# A minibinder against an MBL fold metallo-hydrolase

The target was an MBL fold metallo-hydrolase from Pseudomonadota.

Target sequence: MLFYNTGNEGDLQHMSDHGGVAYQLLTHRDEAGPSQARIRDRFGCKLGCSAIEAPFVAKHGKPDLEFGADDDRIEDIDIVHTPGHTDGSVCFFYRSPHGQSYLFSGDTIFQWNGKWSTFVLSSFGGSKAALAESLTRLRAWSPDIVLSSGFVGEVAYREVTREDWTAALDERIARLGGSS

Starting binder: MDDDIRPLIIPLGDGGRRLTVRYRPQTAAENARARERLRARGSDDDPLDDDDLYPIFREFFLRAFAYIS

The two are predicted to dock like this:
């Protein structure tokens, strides 16, 4: 299972050495790129994204799986529809049976020099109101680790407690509403 | 192929599966350039909703992936 995208041959070789890729999952259109074709050619994997994102992803290769609003799971991965950055943005959630839980947030919420950040693209159908509602929905999910595809600073991931997670979400929700 | 890729490998449980996270931080030069471009447009490091800033932010997106093997 590959989340997001990479064009680095060292990354593709690592995946070859560890059993290949059955599925590549994109959270939104900005993760699409020319390497989709290389990954598919190398591994024979299925490419999945939201049905809303699919026409934009298809510019780099047609997705095999298009998640509609009622699709909430693929294999052992939960799909959380989180419009806001784009109108078709999703997060993926993985709960290990005996370990930690992971949220793959894409660009819905990400690290910017040690702070939580968001970015709304209205030309991609995003909105502040939709993102605030989506972050409110994310309060029902309890990740131990949040991993974004975009970031600024030293790390793309953050370990969180439930308290830290709800505080981060509430701060960004308030920011999107124009209150501080 | 000289990448600043930072691996994180996490065992996922009794099934022997692993989560690999690989990511590439900005260089000091890339970070400094991005900060200058944001300041020139009257923006700071906090969330932006101006589509005209997208070309700046696109350079910082897709810098990580995760792989469950």
């Amino acid at each position: 299972m590959l989340f997001y995208n990479t064009g680095n041959e060292g990354d593709l070789q690592h995946m070859s050495d560890h059993g290949g890729v059955a599925y590549q999952l994109l959270t939104h259109r900005d993760e699409a790129g020319p390497s989709q074709a290389r990954i598919r050619d190398r591994f024979g994997c299925k490419l999945g994204c939201s049905a809303i994102e699919a026409p934009f992803v298809a510019k780099h290769g047609k997705p095999d799986l298009e998640f509609g609003a009622d699709d909430d799971r693929i294999e052992d991965i939960d799909i959380v529809h989180t419009p806001g950055h784009t109108d078709g943005s999703v997060c993926f959630f993985y709960r290990s049976p005996h370990g930690q839980s992971y949220l793959f947030s894409g660009d819905t919420i990400f690290q910017w020099n040690g702070k939580w950040s968001t970015f709304v693209l209205s030309s991609f159908g995003g909105s502040k109101a939709a993102l605030a509602e989506s972050l409110t929905r994310l309060r029902a999910w309890s990740p131990d680790i949040v991993l974004s595809s975009g970031f600024v600073g030293e790390v793309a991931y953050r370990e969180v407690t439930r308290e830290d997670w709800t505080a981060a979400l509430d701060e960004r929700i308030a920011r999107l509403g124009g209150s501080s | 192929m000289d990448d600043d890729i930072r691996p994180l490998i996490i065992p996922l449980g009794d099934g022997g599966r692993r989560l690999t996270v690989r990511y590439r931080p900005q260089t000091a030069a890339e970070n400094a350039r991005a900060r200058e471009r944001l300041r020139a447009r009257g923006s700071d490091d906090d969330p932006l909703d101006d589509d005209d800033l997208y070309p700046i932010f696109r350079e910082f997106f897709l810098r990580a992936f995760a792989y469950i093997s």

All structures and effects on binding described here were computational predictions, not measurements.

## The binder's third strand, first helix and loops

The first step, F61V, shortened a binder loop residue that lay against the target's His85, Asp107, Phe110 and Phe119. The prediction was no gain and no loss in binding, so Phe61 stayed. Valine only grazed the target, but the binder's Phe57 picked up the contacts with His85, Asp107 and Phe110, which probably compensated.

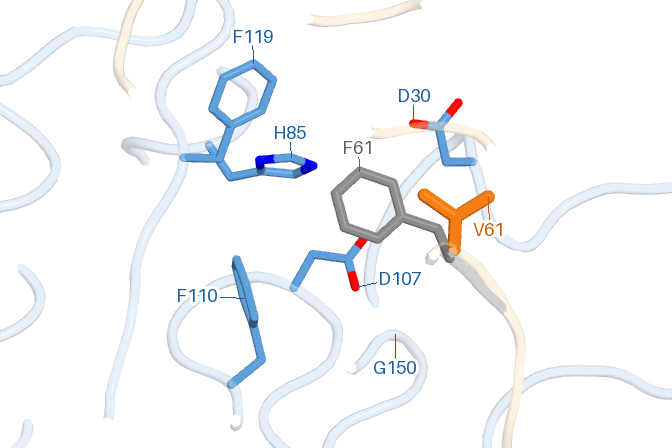
F61V near target Asp30, His85, Asp107, Phe110 and Phe119, with the old side chain gray, the new one orange and target residues blue. Each close-up shows one of several predicted models, with close polar atoms joined by dashes; the discussion ignores those that don't recur across predictions.

A66V enlarged a third-strand residue that paired backbones with the target's Phe3 and touched both Phe3 and Phe104. The variant was no different from the running best in predicted binding and was set aside. Valine kept those contacts and reached target Leu147, suggesting spare room but little reward for filling it.

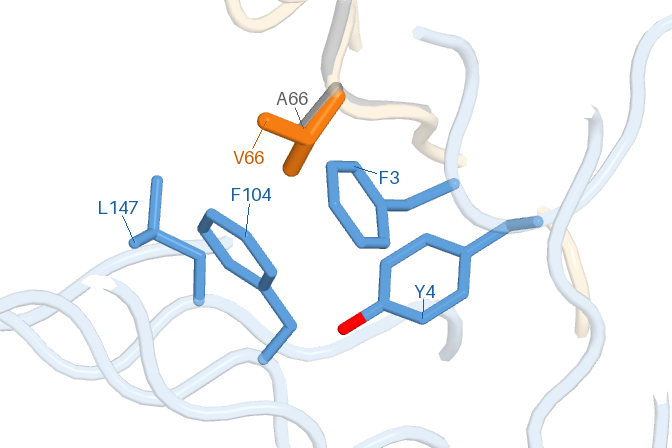
A66V beside target Phe3, Tyr4, Phe104 and Leu147.

R35K exchanged positive side chains in the first helix, where arginine just brushed the target's Asn113. With this mutation, the binder was expected to bind equally well, and Arg35 remained. Lysine found no lasting partner, but there had been little contact to lose.

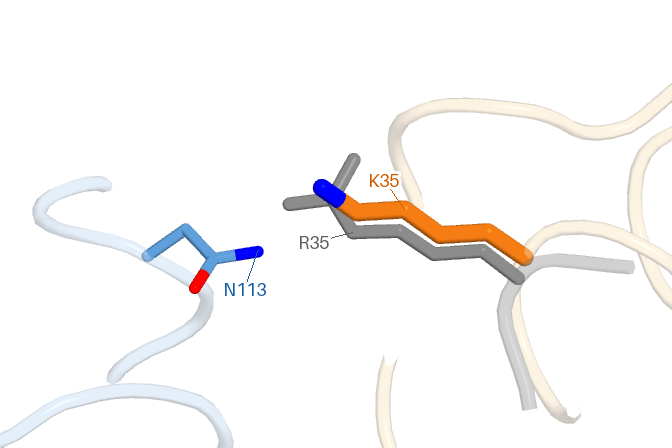
R35K near target Asn113.

F65S removed a third-strand ring that rested on the target's Leu2, Thr6 and Asp11. It yielded a binder predicted to grip more firmly, which became the running best. Serine touched only Thr6, while the binder's Gln26 gained a backbone hydrogen bond with target Gly153. A small polar group may suit the polar Thr6 and Asp11 better than a bulky ring does.

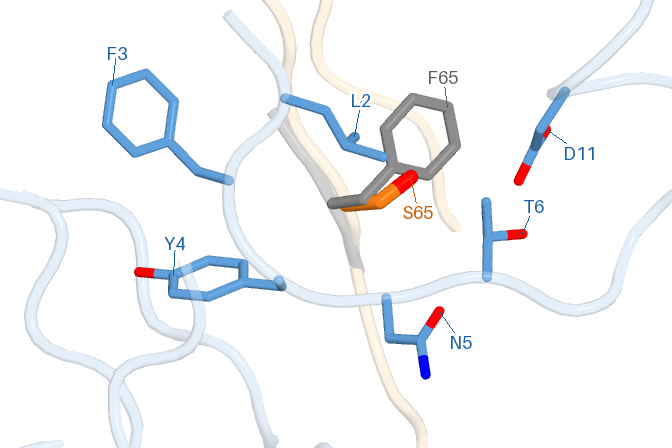
F65S among target Leu2, Phe3, Thr6 and Asp11.

L48V shortened a loop residue that touched the target's Arg175 and shared a backbone hydrogen bond with Val120. It pushed predicted binding neither up nor down and was not kept. Valine preserved both interactions and added target Leu176, so it appeared to be a fair substitute.

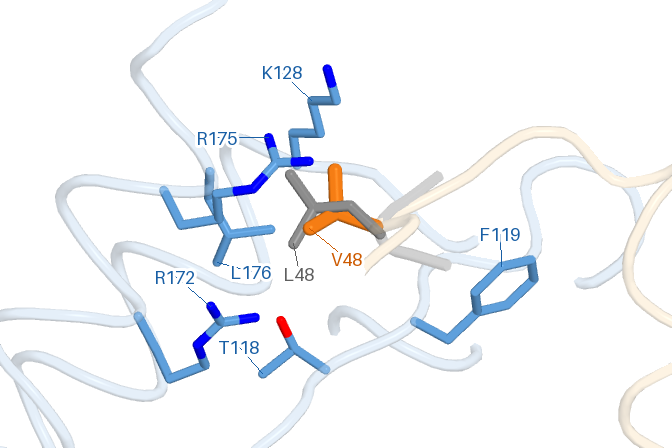
L48V near target Thr118, Phe119, Arg175 and Leu176.

## The first two strands and the loop before the second helix

P7T replaced a first-strand proline that had no persistent contact with the target. Next to the running best, the variant was predicted to bind better, and it was carried forward. Threonine only skimmed the target's His14, too little to explain the result. Restoring a backbone NH and lifting proline's constraint may have favored the strand.

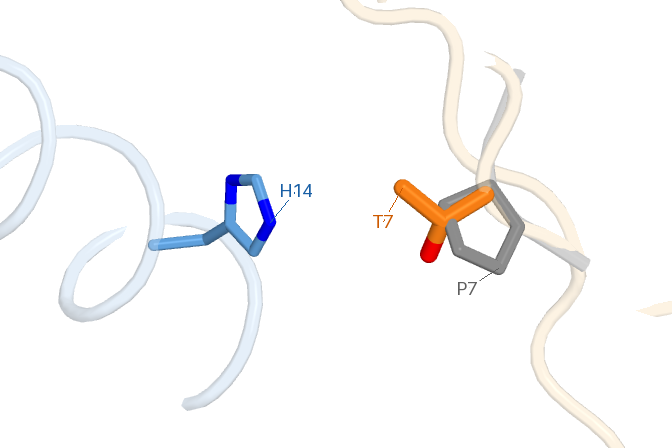
P7T near target His14.

D49W put a large aromatic in place of a loop aspartate that touched the target's Lys128 and hydrogen-bonded to Ser179. This variant was a keeper, computed to bind better. Tryptophan lay against target Phe110, Trp112 and Phe119, hydrogen-bonded to Ser117, and made backbone hydrogen bonds with Thr118 and Val120. Covering the aromatic patch while securing the loop probably outweighed the lost contacts.

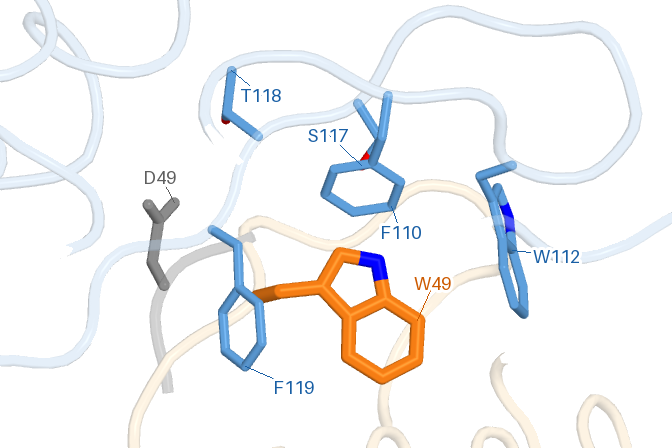
D49W by target Phe110, Trp112, Ser117 and Phe119, with the old binder laid onto the new pose.

L19N placed an amide in the second strand, where leucine nestled against the target's Tyr102 and Phe104. The variant was predicted to be a far weaker binder than the running best and was rejected. Asparagine scarcely reached target Tyr94 and Tyr102, and the binder's Arg17 lost its salt bridge to target Asp76. The likely cause was a polar group facing rings that needed nonpolar cover.

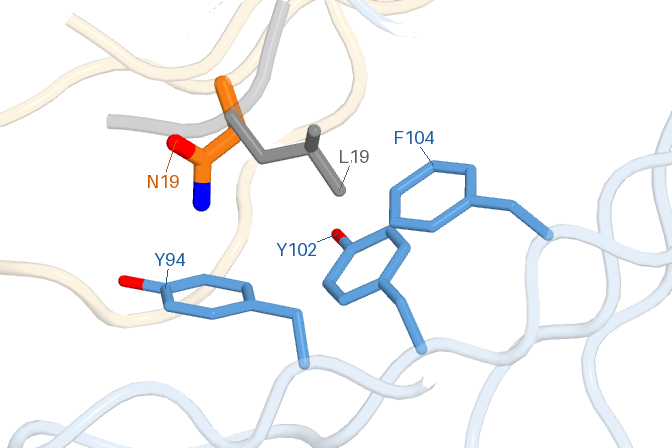
L19N facing target Tyr94, Tyr102 and Phe104.

D50E lengthened a loop acid in glancing contact with the target's Phe119, Val120 and Leu121. With this change, the binder was expected to bind equally well, so Asp50 stayed. Glutamate formed a salt bridge with target Lys128, perhaps offset by the cost of ordering two flexible side chains.

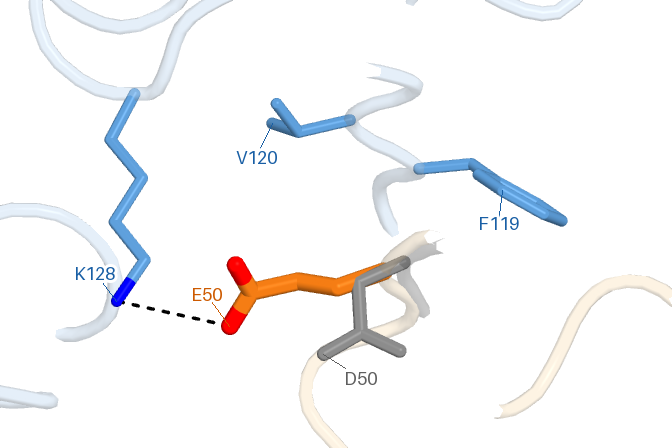
D50E near target Phe119, Val120 and Lys128.

Y23F removed the hydroxyl from a second-strand ring lying on the target's Phe151, Val155, Ala156 and Tyr157. The modelled binder gripped just as firmly as the running best, and Tyr23 was retained. Phenylalanine met the same residues, suggesting that the ring did the work.

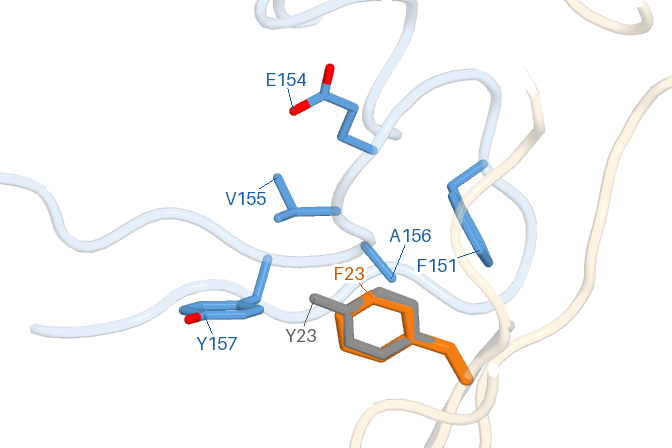
Y23F against target Phe151, Val155, Ala156 and Tyr157.

## Across the binder's sheet and connecting loops

S65W installed an indole at the third-strand position where serine touched the target's Thr6. It pushed predicted binding downward and was discarded. Tryptophan contacted target Leu2, Thr6, Asp11 and Met15 and hydrogen-bonded to Asp11. Both aromatics tried here touched more than serine yet fared worse, so bulk may have hindered the strand's fit.

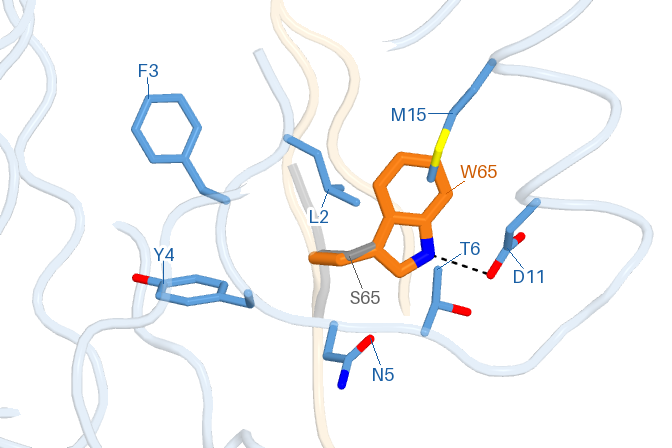
S65W among target Leu2, Thr6, Asp11 and Met15.

L62F altered a third-strand residue that leaned on the target's Phe151 and paired with its backbone. Next to the running best, the variant was predicted to bind worse, so Leu62 remained. Phenylalanine made the same interactions, leaving the decline without a clear explanation in the contacts.

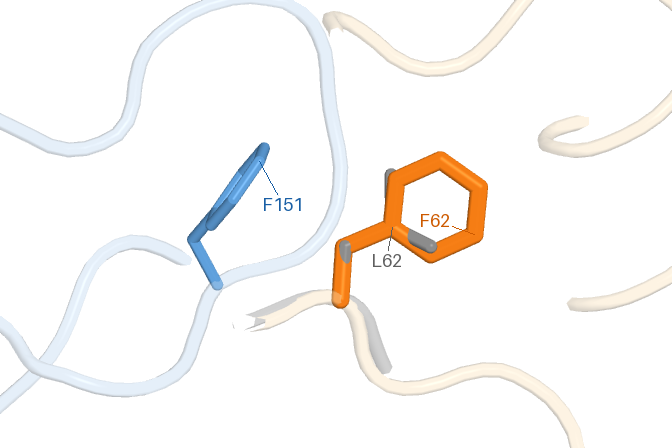
L62F beside target Phe151.

L48Q brought a polar side chain to the loop position where leucine rested on the target's Arg175. The computed result was neither gain nor loss, and the mutation was left out. Glutamine instead touched and hydrogen-bonded to target Thr118. With leucine, valine and glutamine faring alike, this position seemed permissive.

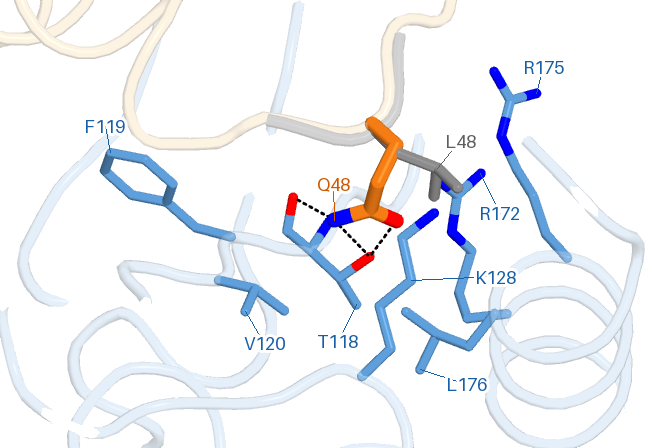
L48Q near target Thr118, Val120 and Arg175.

R22N replaced a second-strand arginine that touched the target's Asp11 and His14 and formed a salt bridge with Asp11. The variant was a weaker binder than the running best in the prediction and was dropped. Asparagine still touched Asp11, but losing the charge pair and the reach to His14 was probably costly.

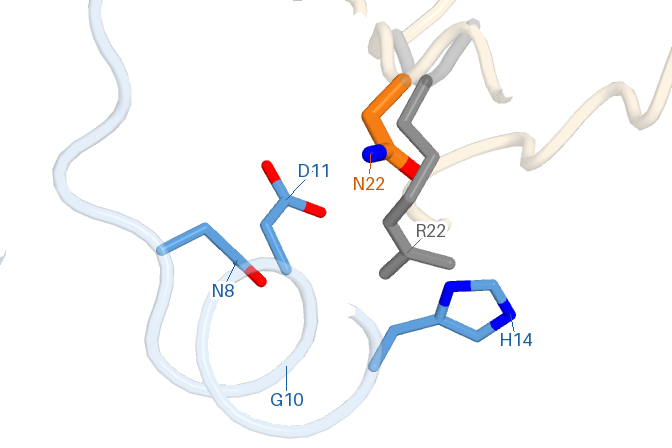
R22N near target Asn8, Gly10, Asp11 and His14.

I68W enlarged a third-strand residue that paired backbones with the target's Met1 and sat against Phe3 and Tyr94. The resulting binder was expected to bind equally well, and Ile68 stayed. Tryptophan kept these interactions and also lay against target Met1, Ile77 and Phe104. Losses elsewhere, including binder Tyr23's contact with target Tyr157, may have cancelled any benefit.

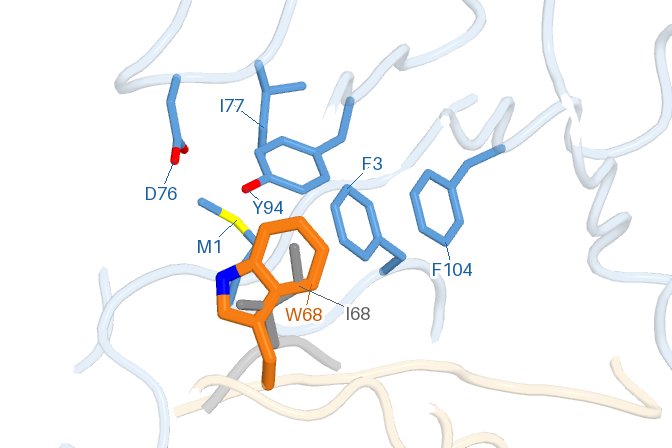
I68W among target Met1, Phe3, Ile77, Tyr94 and Phe104.

P47I replaced a loop proline that lightly brushed the target's Ser117, Arg172 and Arg175. It yielded a binder predicted to grip just as firmly and was not adopted. Isoleucine reached target Trp112 while binder Arg35 left target Asn113, possibly an even trade.

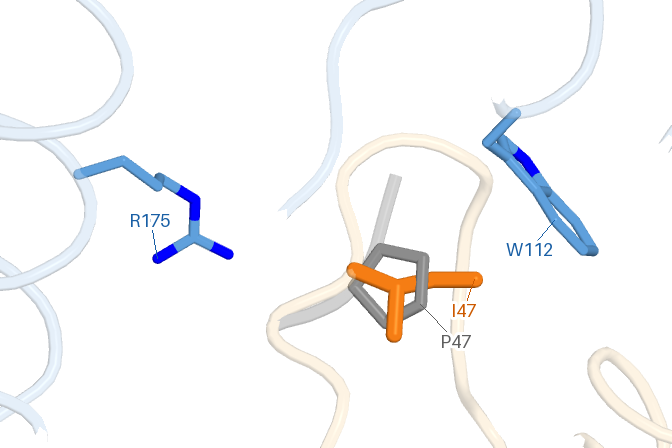
P47I near target Trp112 and Arg175.

R17H changed a loop arginine that formed a salt bridge with the target's Asp76 and a hydrogen bond with Tyr94. Predicted binding moved downward, so Arg17 was kept. Histidine held no stable contact with the target, probably because it was too short and mostly uncharged.

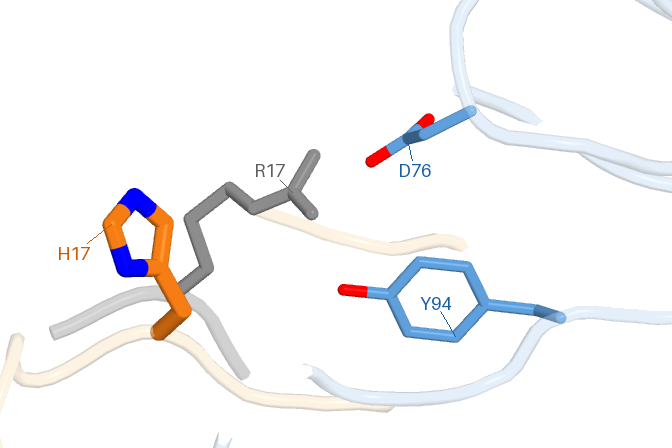
R17H near target Asp76 and Tyr94.

I68P put proline in the third strand, where isoleucine bonded to the backbone of the target's Met1 and touched Phe3 and Tyr94. Next to the running best, the variant was predicted to bind far worse, and it was rejected. Proline lost those interactions and touched only target Val21. Unlike isoleucine and tryptophan, it has no backbone NH to donate, which likely undid this end of the strand pairing.

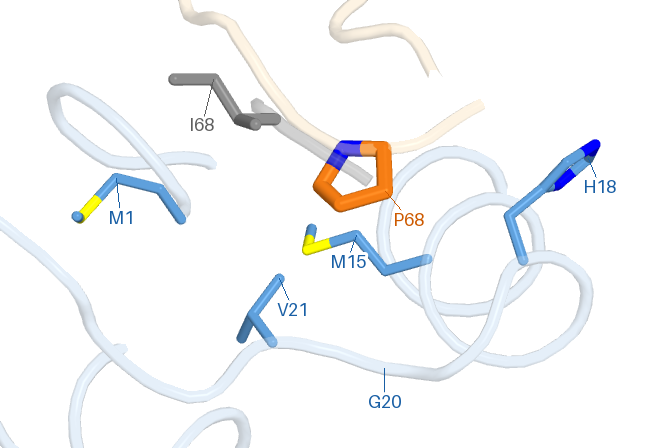
I68P near target Met1, Met15, His18 and Val21, with the old binder laid onto the new pose.

## The whole interface

The best design combined P7T/D49W/F65S. It was predicted to bind far better than the starting binder, and its interface was modelled with confidence.

Final binder: MDDDIRTLIIPLGDGGRRLTVRYRPQTAAENARARERLRARGSDDDPLWDDDLYPIFREFFLRASAYIS

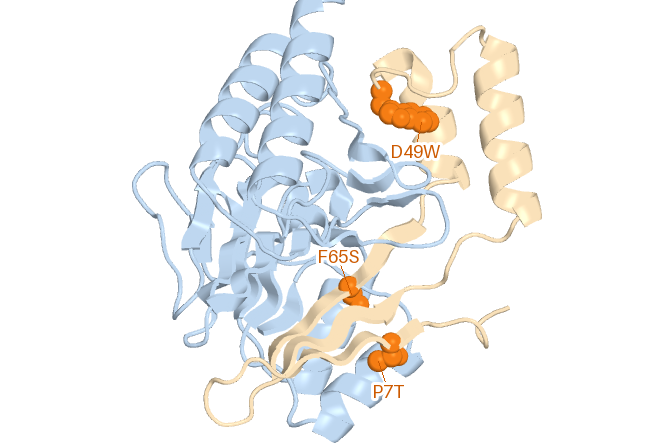
The final complex, with the target pale blue, the binder pale orange and the side chains that differ from the start as orange spheres.

The predictions favored a binder whose third strand paired with the target's backbone at Met1, Phe3, Ser149 and Phe151. Along that strand they preferred a small polar serine at position 65, leucine over phenylalanine at 62, and a hydrophobic residue with a backbone NH at 68. The target's aromatic patches called for nonpolar partners: binder Leu19 on Tyr102 and Phe104, and binder Trp49 on Phe110, Trp112 and Phe119. Long, positive arginines at binder positions 17 and 22 suited the target's Asp76 and Asp11. Either ring tried served at binder position 23, and position 48 tolerated varied chemistry.

The predictions argued against proline at binder strand positions 7 and 68, a polar residue at 19, aromatic bulk at 65, and shorter neutral replacements for the two arginines. Added contacts alone were a poor guide to predicted binding.